# Reshaping a minibinder against SarZ

A phenylalanine near the end of a helix marks this site on SarZ, a bacterial helix-turn-helix transcriptional regulator. Beside it runs a second helical stretch, which mixes nonpolar side chains with charged and polar ones.

Target sequence: MNTGDIISLISKISEKTNKFIINEMKSFGIKDLAPSHGDILFVLLKNEKLTMKEISEKINKDKSTVTALIDKLIKHGYVEKTRDFKDNRVVFVTLTKKGRELKPLFEAISHNLLSTAYKDINEEESEELLKTLVKLYNNF

Starting minibinder, 66 residues: MKKRKLSSKRRLEIILAVLSASAERVRSGKMSLEELLDMVKQALERAEEEGPDFDPQEFLEDYFNQ

This is the structural model for those sequences.
Amino acid sequence: MNTGDIISLISKISEKTNKFIINEMKSFGIKDLAPSHGDILFVLLKNEKLTMKEISEKINKDKSTVTALIDKLIKHGYVEKTRDFKDNRVVFVTLTKKGRELKPLFEAISHNLLSTAYKDINEEESEELLKTLVKLYNNF
Amino acid sequence: MKKRKLSSKRRLEIILAVLSASAERVRSGKMSLEELLDMVKQALERAEEEGPDFDPQEFLEDYFNQ
């Protein structure tokens, strides 16, 4: 393995991360959701409300995909759409009370993921990795 | 005794203890997601009331030995 393999390795790590998150959600009784649903719930736990465009940008999925994901989360009662009272054309997505109650589970999932991923990786190594990954990200 | 805000580390420790102890019951269908979330809520509330004396293991034994 050499530095030329990094892009492929990033893709493989992403796949392993998704599989880990699915297994964690199943173990806590969260059913019928994909990793991308988890991604949406996670960004909404960190932000009070987001537009569909903002969600699309944060999870790196096109708007039609985000629409389908949001529709399923609405069906489960985890999220809702609201309109901006100042501009009726603006639609926000927010967590319901039921969705916010998932916070402890996602705190646990996040902890378990990071503990697994960063085993034997110290803080200096992780900071250097972050700097390099940000450079890669910004080249696109 | 007044309720005390849990540190982030203590909160996570309690959440993980409850989830670990409950995982098999949830997987097997003996415990629903709603029941799991309610159990986590109860544990965190009792920890805030009891402060440093709250023992997650004692809570778990009390909860499952009912």

No experiment stands behind these structures or binding outcomes; all are predictions.

The binder's first helix initially spans the target from F28 to H111, while its second meets target residues F28 to I30, E101, P104 and L105. Each trial mutates the parent, the best design so far, and is compared with it. Mutations always refer to the binder.

## 1. R11V

The first mutation is R11V, and predicted binding worsens. In helix 1, R11 forms a salt bridge with target E107. Valine is short and uncharged and makes no lasting contact, so losing that pairing probably explains the decline. R11 stays.

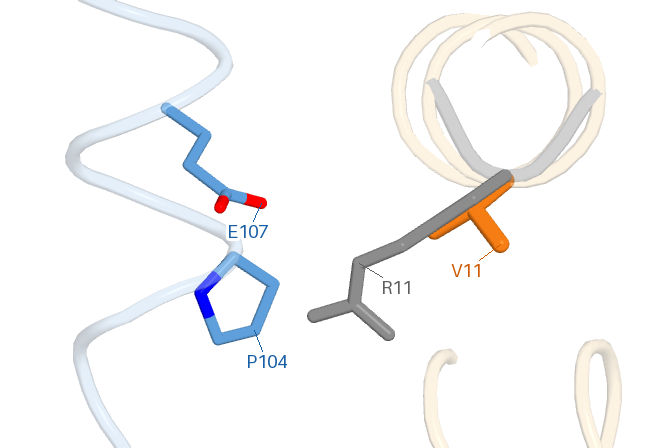
R11V near target P104 and E107, with the old side chain gray, the new one orange and target residues blue. The close-ups each come from a single predicted structure, whose polar contacts are dashed; the text goes by what most predictions agree on, which may be fewer bonds.

## 2. L16A

Under L16A, modelled binding is impaired. The helix 1 leucine rests against target A108 and H111, whereas alanine's methyl group holds neither. This patch appears to need a longer side chain to cover it, and the parent keeps L16.

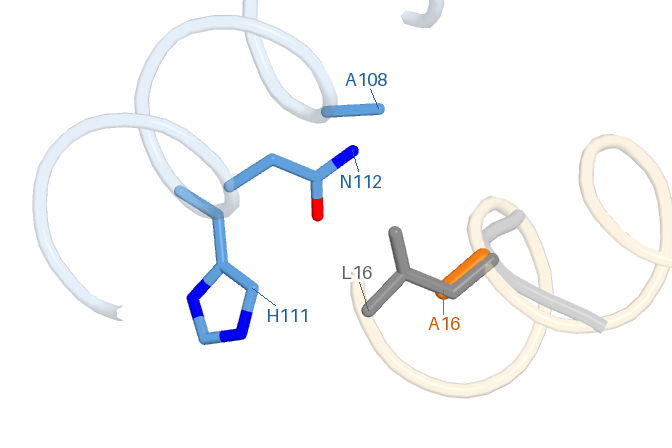
L16A beside target A108, H111 and N112.

## 3. L19Q, R27E and L33M

Together, L19Q, R27E and L33M greatly weaken predicted affinity. In the parent's first helix, L19 lies against target F28 and L105, and R27 grazes target S27. In its second, L33 meets target G29 and I30.

The variant cannot be placed reliably on the target, so its contacts are unknown. A polar glutamine may suit the hydrophobic patch poorly, but the charge reversal or the methionine could also be responsible. None is kept.

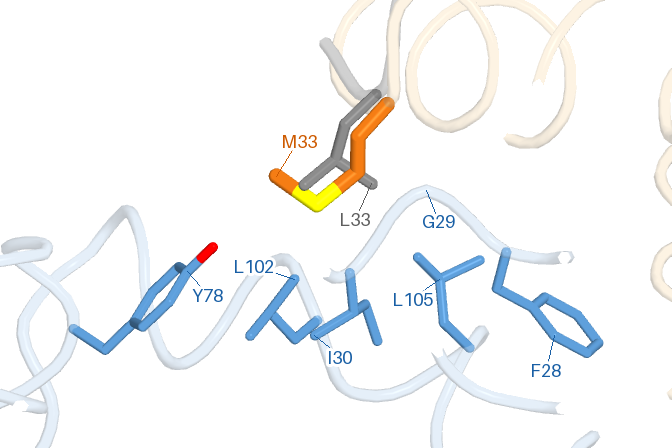
L33M among target F28, G29, I30, Y78, L102 and L105.

## 4. R4F, L19A and M39L

Introducing R4F, L19A and M39L is expected to lower binding. Binder positions 4, in a loop, and 39, in helix 2, make no stable target contact before or after. A19 still touches target F28 but loses L105.

Binder L33 and L36 pick up target L102 and L105, respectively, without rescuing the design. The shortened residue 19 is the likeliest cause, though it is not tested alone. The parent stands.

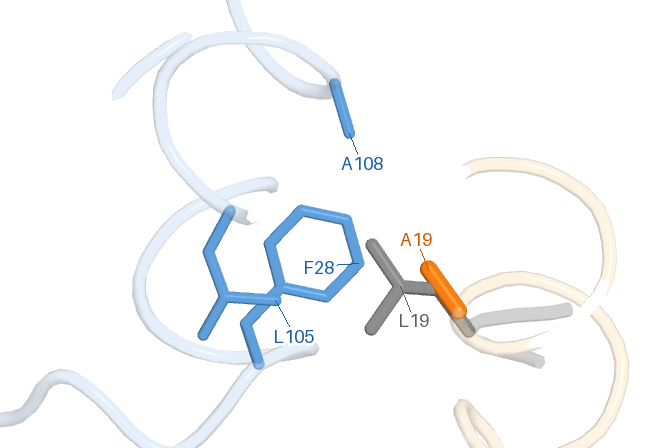
L19A facing target F28, L105 and A108.

## 5. L19F

The L19F variant is predicted to bind about as well as the parent. The ring keeps leucine's contacts with target F28 and L105 and extends to P104 and A108. Meanwhile, binder L33 loses target G29, and binder L37 loses target L105. Gains on one helix may be offset by losses on the other, so a residue is best judged together with its neighbours. L19 remains.

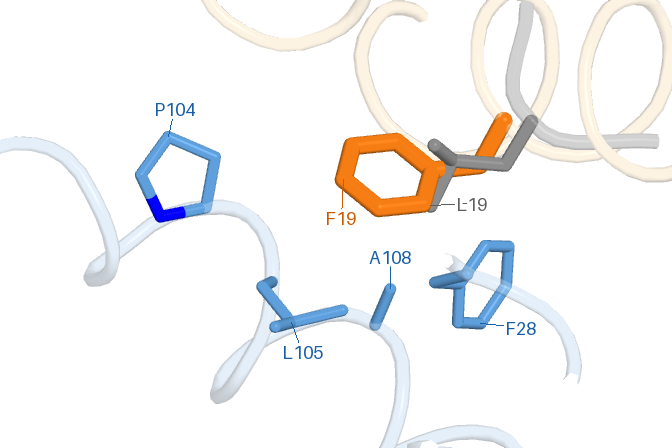
L19F with target F28, P104, L105 and A108.

## 6. L37W

Next comes L37W, and computed binding worsens sharply. From helix 2, L37 fits against target E101 and L105. With tryptophan, no dependable bound arrangement emerges, suggesting that its double ring is too bulky for the space. The mutation is dropped.

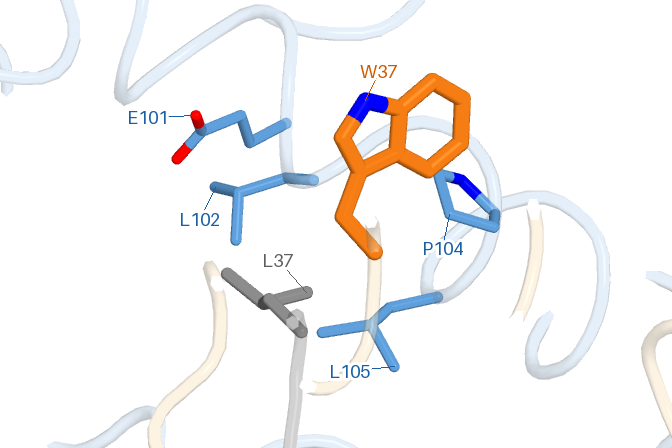
L37W near target E101, L102, P104 and L105.

## 7. R11Y, E34R and L36N

With R11Y, E34R and L36N, predicted binding is improved. Y11 replaces the salt bridge to target E107 with a hydrogen bond and also lies against that glutamate. In helix 2, N36 trades leucine's nonpolar contact with target F28 for a hydrogen bond to its backbone. Position 34, on the same helix, has no persistent partner in either form.

Elsewhere, binder R27 gains hydrogen bonds to target S27 and the backbone of target N23. Binder V26 also reaches S27, while binder L33 leaves target I30. The new polar contacts plausibly help, but no single mutation can take the credit. All three enter the new parent.

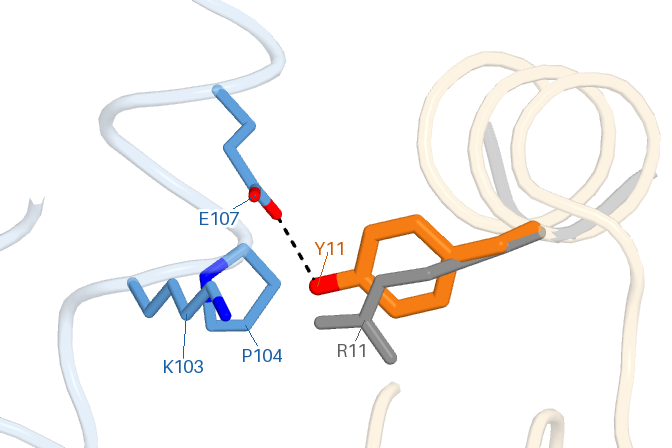
R11Y alongside target K103, P104 and E107.

## 8. L33P, R34E and Q57V

Combining L33P, R34E and Q57V severely weakens modelled affinity. The parent's L33 touches target G29 and L102, while its R34 and its helix 3 residue Q57 have no regular target partner. The variant has no trustworthy placement.

Proline lacks the backbone hydrogen used in helical bonding and may distort helix 2, although its effect cannot be separated from the other two. All are discarded.

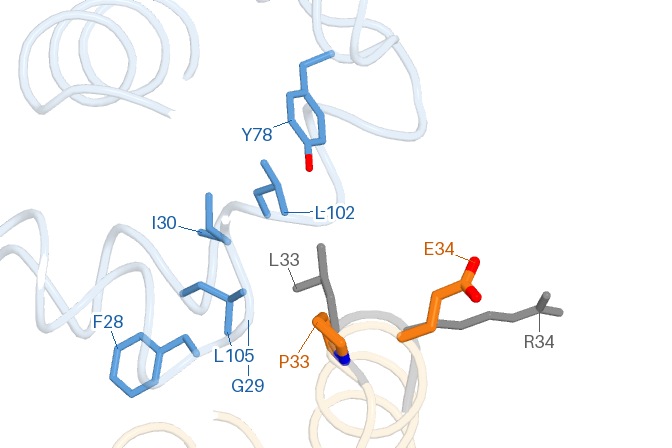
L33P and R34E overlaid on the parent's pose, near target F28, G29, I30 and L102.

## 9. L16E

Introducing L16E is predicted to lower binding greatly. Glutamate still touches target H111 and even hydrogen-bonds to it, but gives up A108. Binder L12 gains target E107, and binder R27 loses its bond to the backbone of target N23.

Placing a charge beside the nonpolar A108 probably costs more in shed water than a hydrogen bond repays. The parent retains leucine.

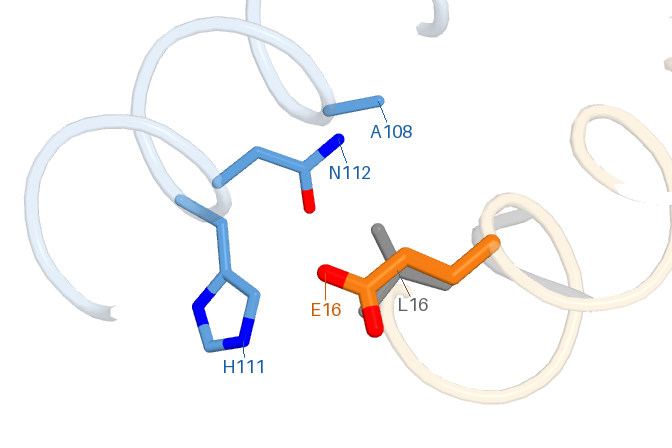
L16E opposite target A108, H111 and N112.

## 10. R27E

The R27E variant is expected to bind far less well than the parent. Arginine leans on target S27 and hydrogen-bonds to both it and the backbone of target N23. Glutamate is shorter, oppositely charged and unable to donate such bonds, which may be why no convincing complex results.

This mutation could therefore have contributed in trial 3, although the parent there is different. R27 stays.

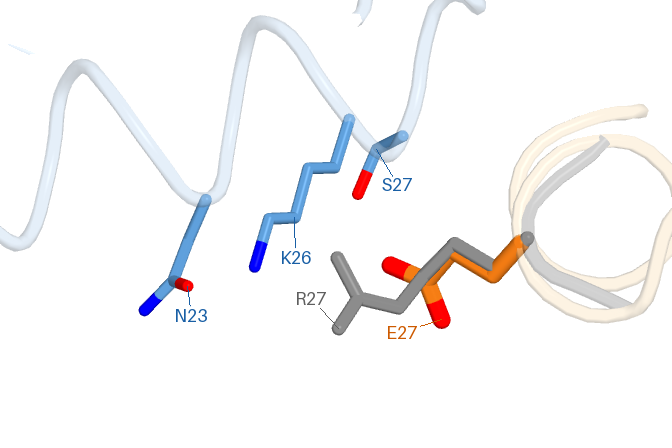
R27E overlaid on the parent's pose, beside target N23, K26 and S27.

## 11. L37I

Here the mutation is L37I, and predicted binding improves. Both side chains meet target E101 and L105, so the contacts do not explain the gain. Isoleucine has leucine's size but branches nearer the backbone, and may fit more neatly where tryptophan seems too large. I37 is carried forward.

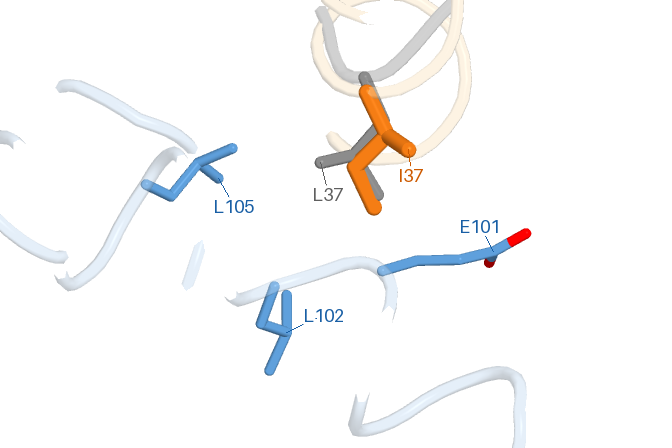
L37I next to target E101, L102 and L105.

## 12. K41Y

Under K41Y, computed binding is improved. The helix 2 lysine lies along target E101 and forms a salt bridge with it. Tyrosine still touches E101, hydrogen-bonds to its backbone and also reaches target P104, while binder I37 loses its own contact with E101.

Aromatic rings often sit well on proline, and that pairing, with the backbone bond, plausibly outweighs the lost salt bridge. Y41 joins the parent.

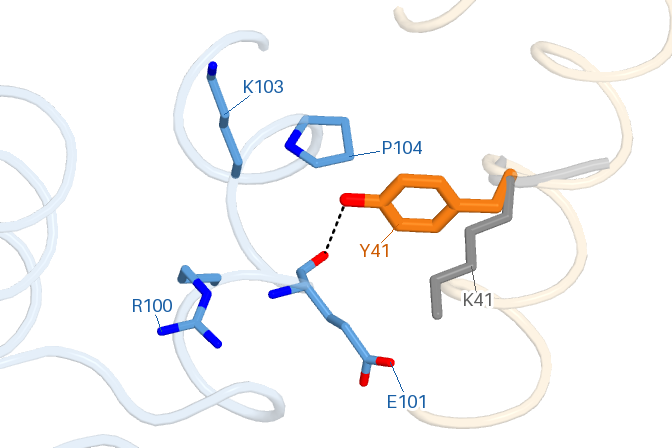
K41Y with target R100, E101, K103 and P104.

## 13. L19V

L19V weakens predicted affinity. Like alanine before it, valine keeps target F28 but falls short of L105. Binder I37 also loses L105, and a regained hydrogen bond from binder R27 to target S27 does not make up the difference. Since phenylalanine is tolerated, position 19 seems to need at least leucine's reach. The parent is unchanged.

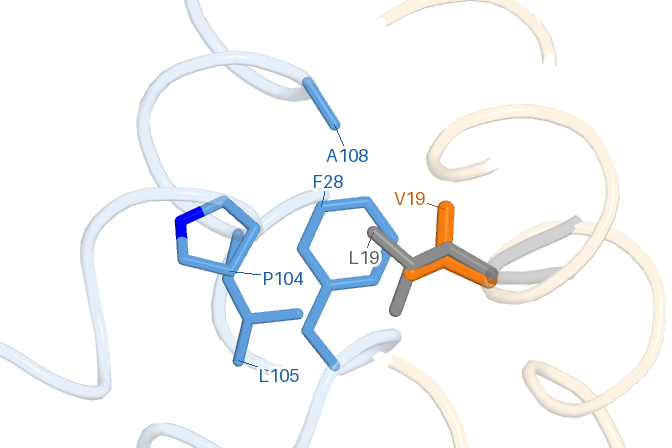
L19V facing target F28, P104, L105 and A108.

## 14. R4H, L16N and L19V

Introducing R4H, L16N and L19V is expected to lower binding steeply. Loop position 4 still has no stable target contact. N16 hydrogen-bonds to target N112 but abandons A108 and H111. Binder V19 keeps only target F28, and binder I37 again loses target L105, while binder L12 and L33 gain target E107 and I30, respectively.

The decline exceeds that from L19V alone, pointing to the polar residue at 16, though R4H is not excluded. None is retained.

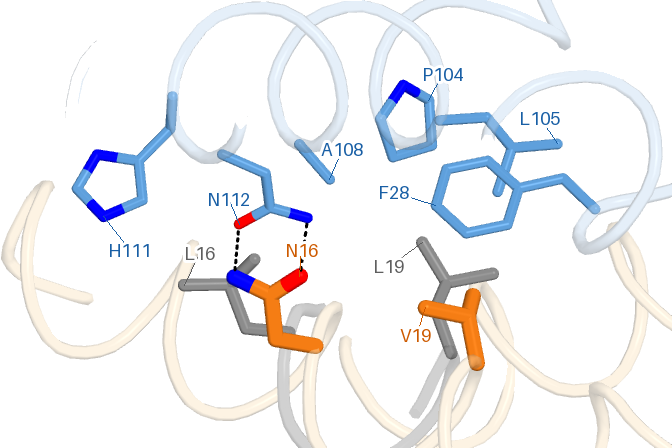
L16N and L19V across from target F28, L105, A108, H111 and N112.

## 15. R27S

The R27S variant is predicted to bind far more weakly than the parent. In this parent, arginine simply rests on target S27, without its earlier hydrogen bonds, yet serine leaves the binder with no reliable placement. So modest a contact does not readily explain so large a loss. Arginine's length or positive charge may matter, as both serine and glutamate lack them. R27 is kept.

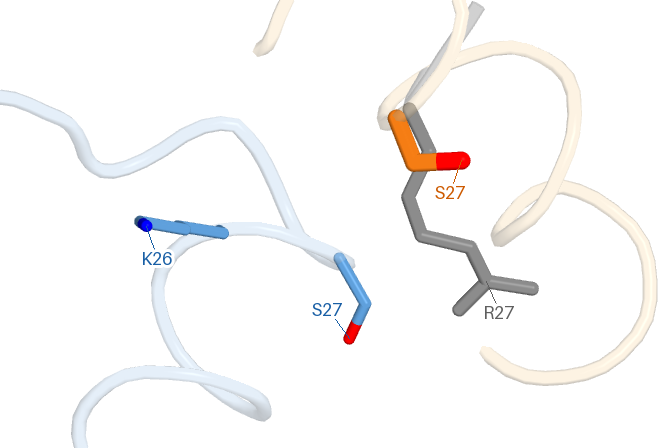
R27S overlaid on the parent's pose, near target K26 and S27.

## 16. S8K

With S8K, modelled binding holds about level. Neither serine nor lysine at this early helix 1 position engages the target consistently, which fits the neutral result. The parent keeps S8.

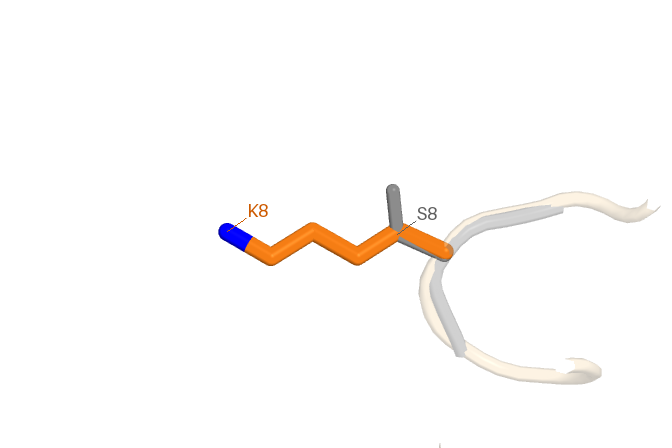
S8K, with no target residue close enough to be drawn.

## What SarZ wants from a binder

The best design comes from trial 12. It carries R11Y, E34R, L36N, L37I and K41Y, and is predicted to bind far better than the start, with a confidently modelled interface.

Final sequence: MKKRKLSSKRYLEIILAVLSASAERVRSGKMSLRENIDMVYQALERAEEEGPDFDPQEFLEDYFNQ

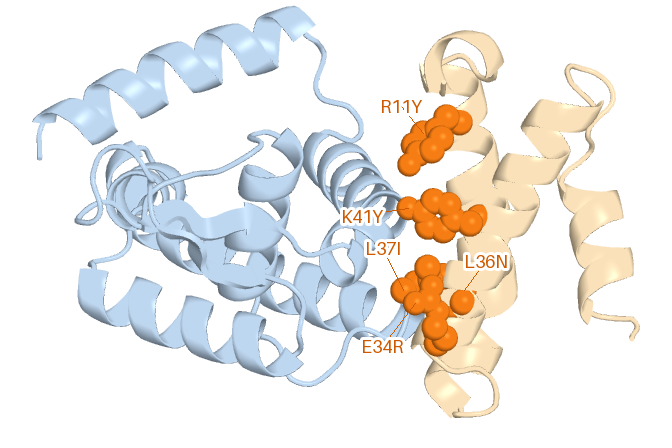
The final complex, with the target pale blue, the binder pale orange and side chains that differ from the start as orange spheres.

The predictions favor a hydrophobic center with carefully sized side chains. Leucine at binder position 16 covers target A108 and H111. Leucine at 19 bridges target F28 and L105, with phenylalanine about as good, and isoleucine at 37 meets L105 too. Binder L12, I15, V26 and V40 add nonpolar contacts, though none is varied. Binder L33, against target G29 and L102, is changed only alongside other residues.

Around that center, the predictions favor arginine at binder position 27, beside target S27, and tyrosine at 41, against target E101 and P104. Three more residues are favored as a group: Y11 hydrogen-bonds to target E107, N36 to the backbone of target F28, and R34 forms a salt bridge with target E101 in the final model.

The predictions disfavor small or polar residues at binder position 16, short ones at 19, tryptophan at 37, valine at 11, and glutamate or serine at 27. Proline at 33 is also suspect. Above all, they discourage giving up the central nonpolar contacts at position 16 for a new hydrogen bond.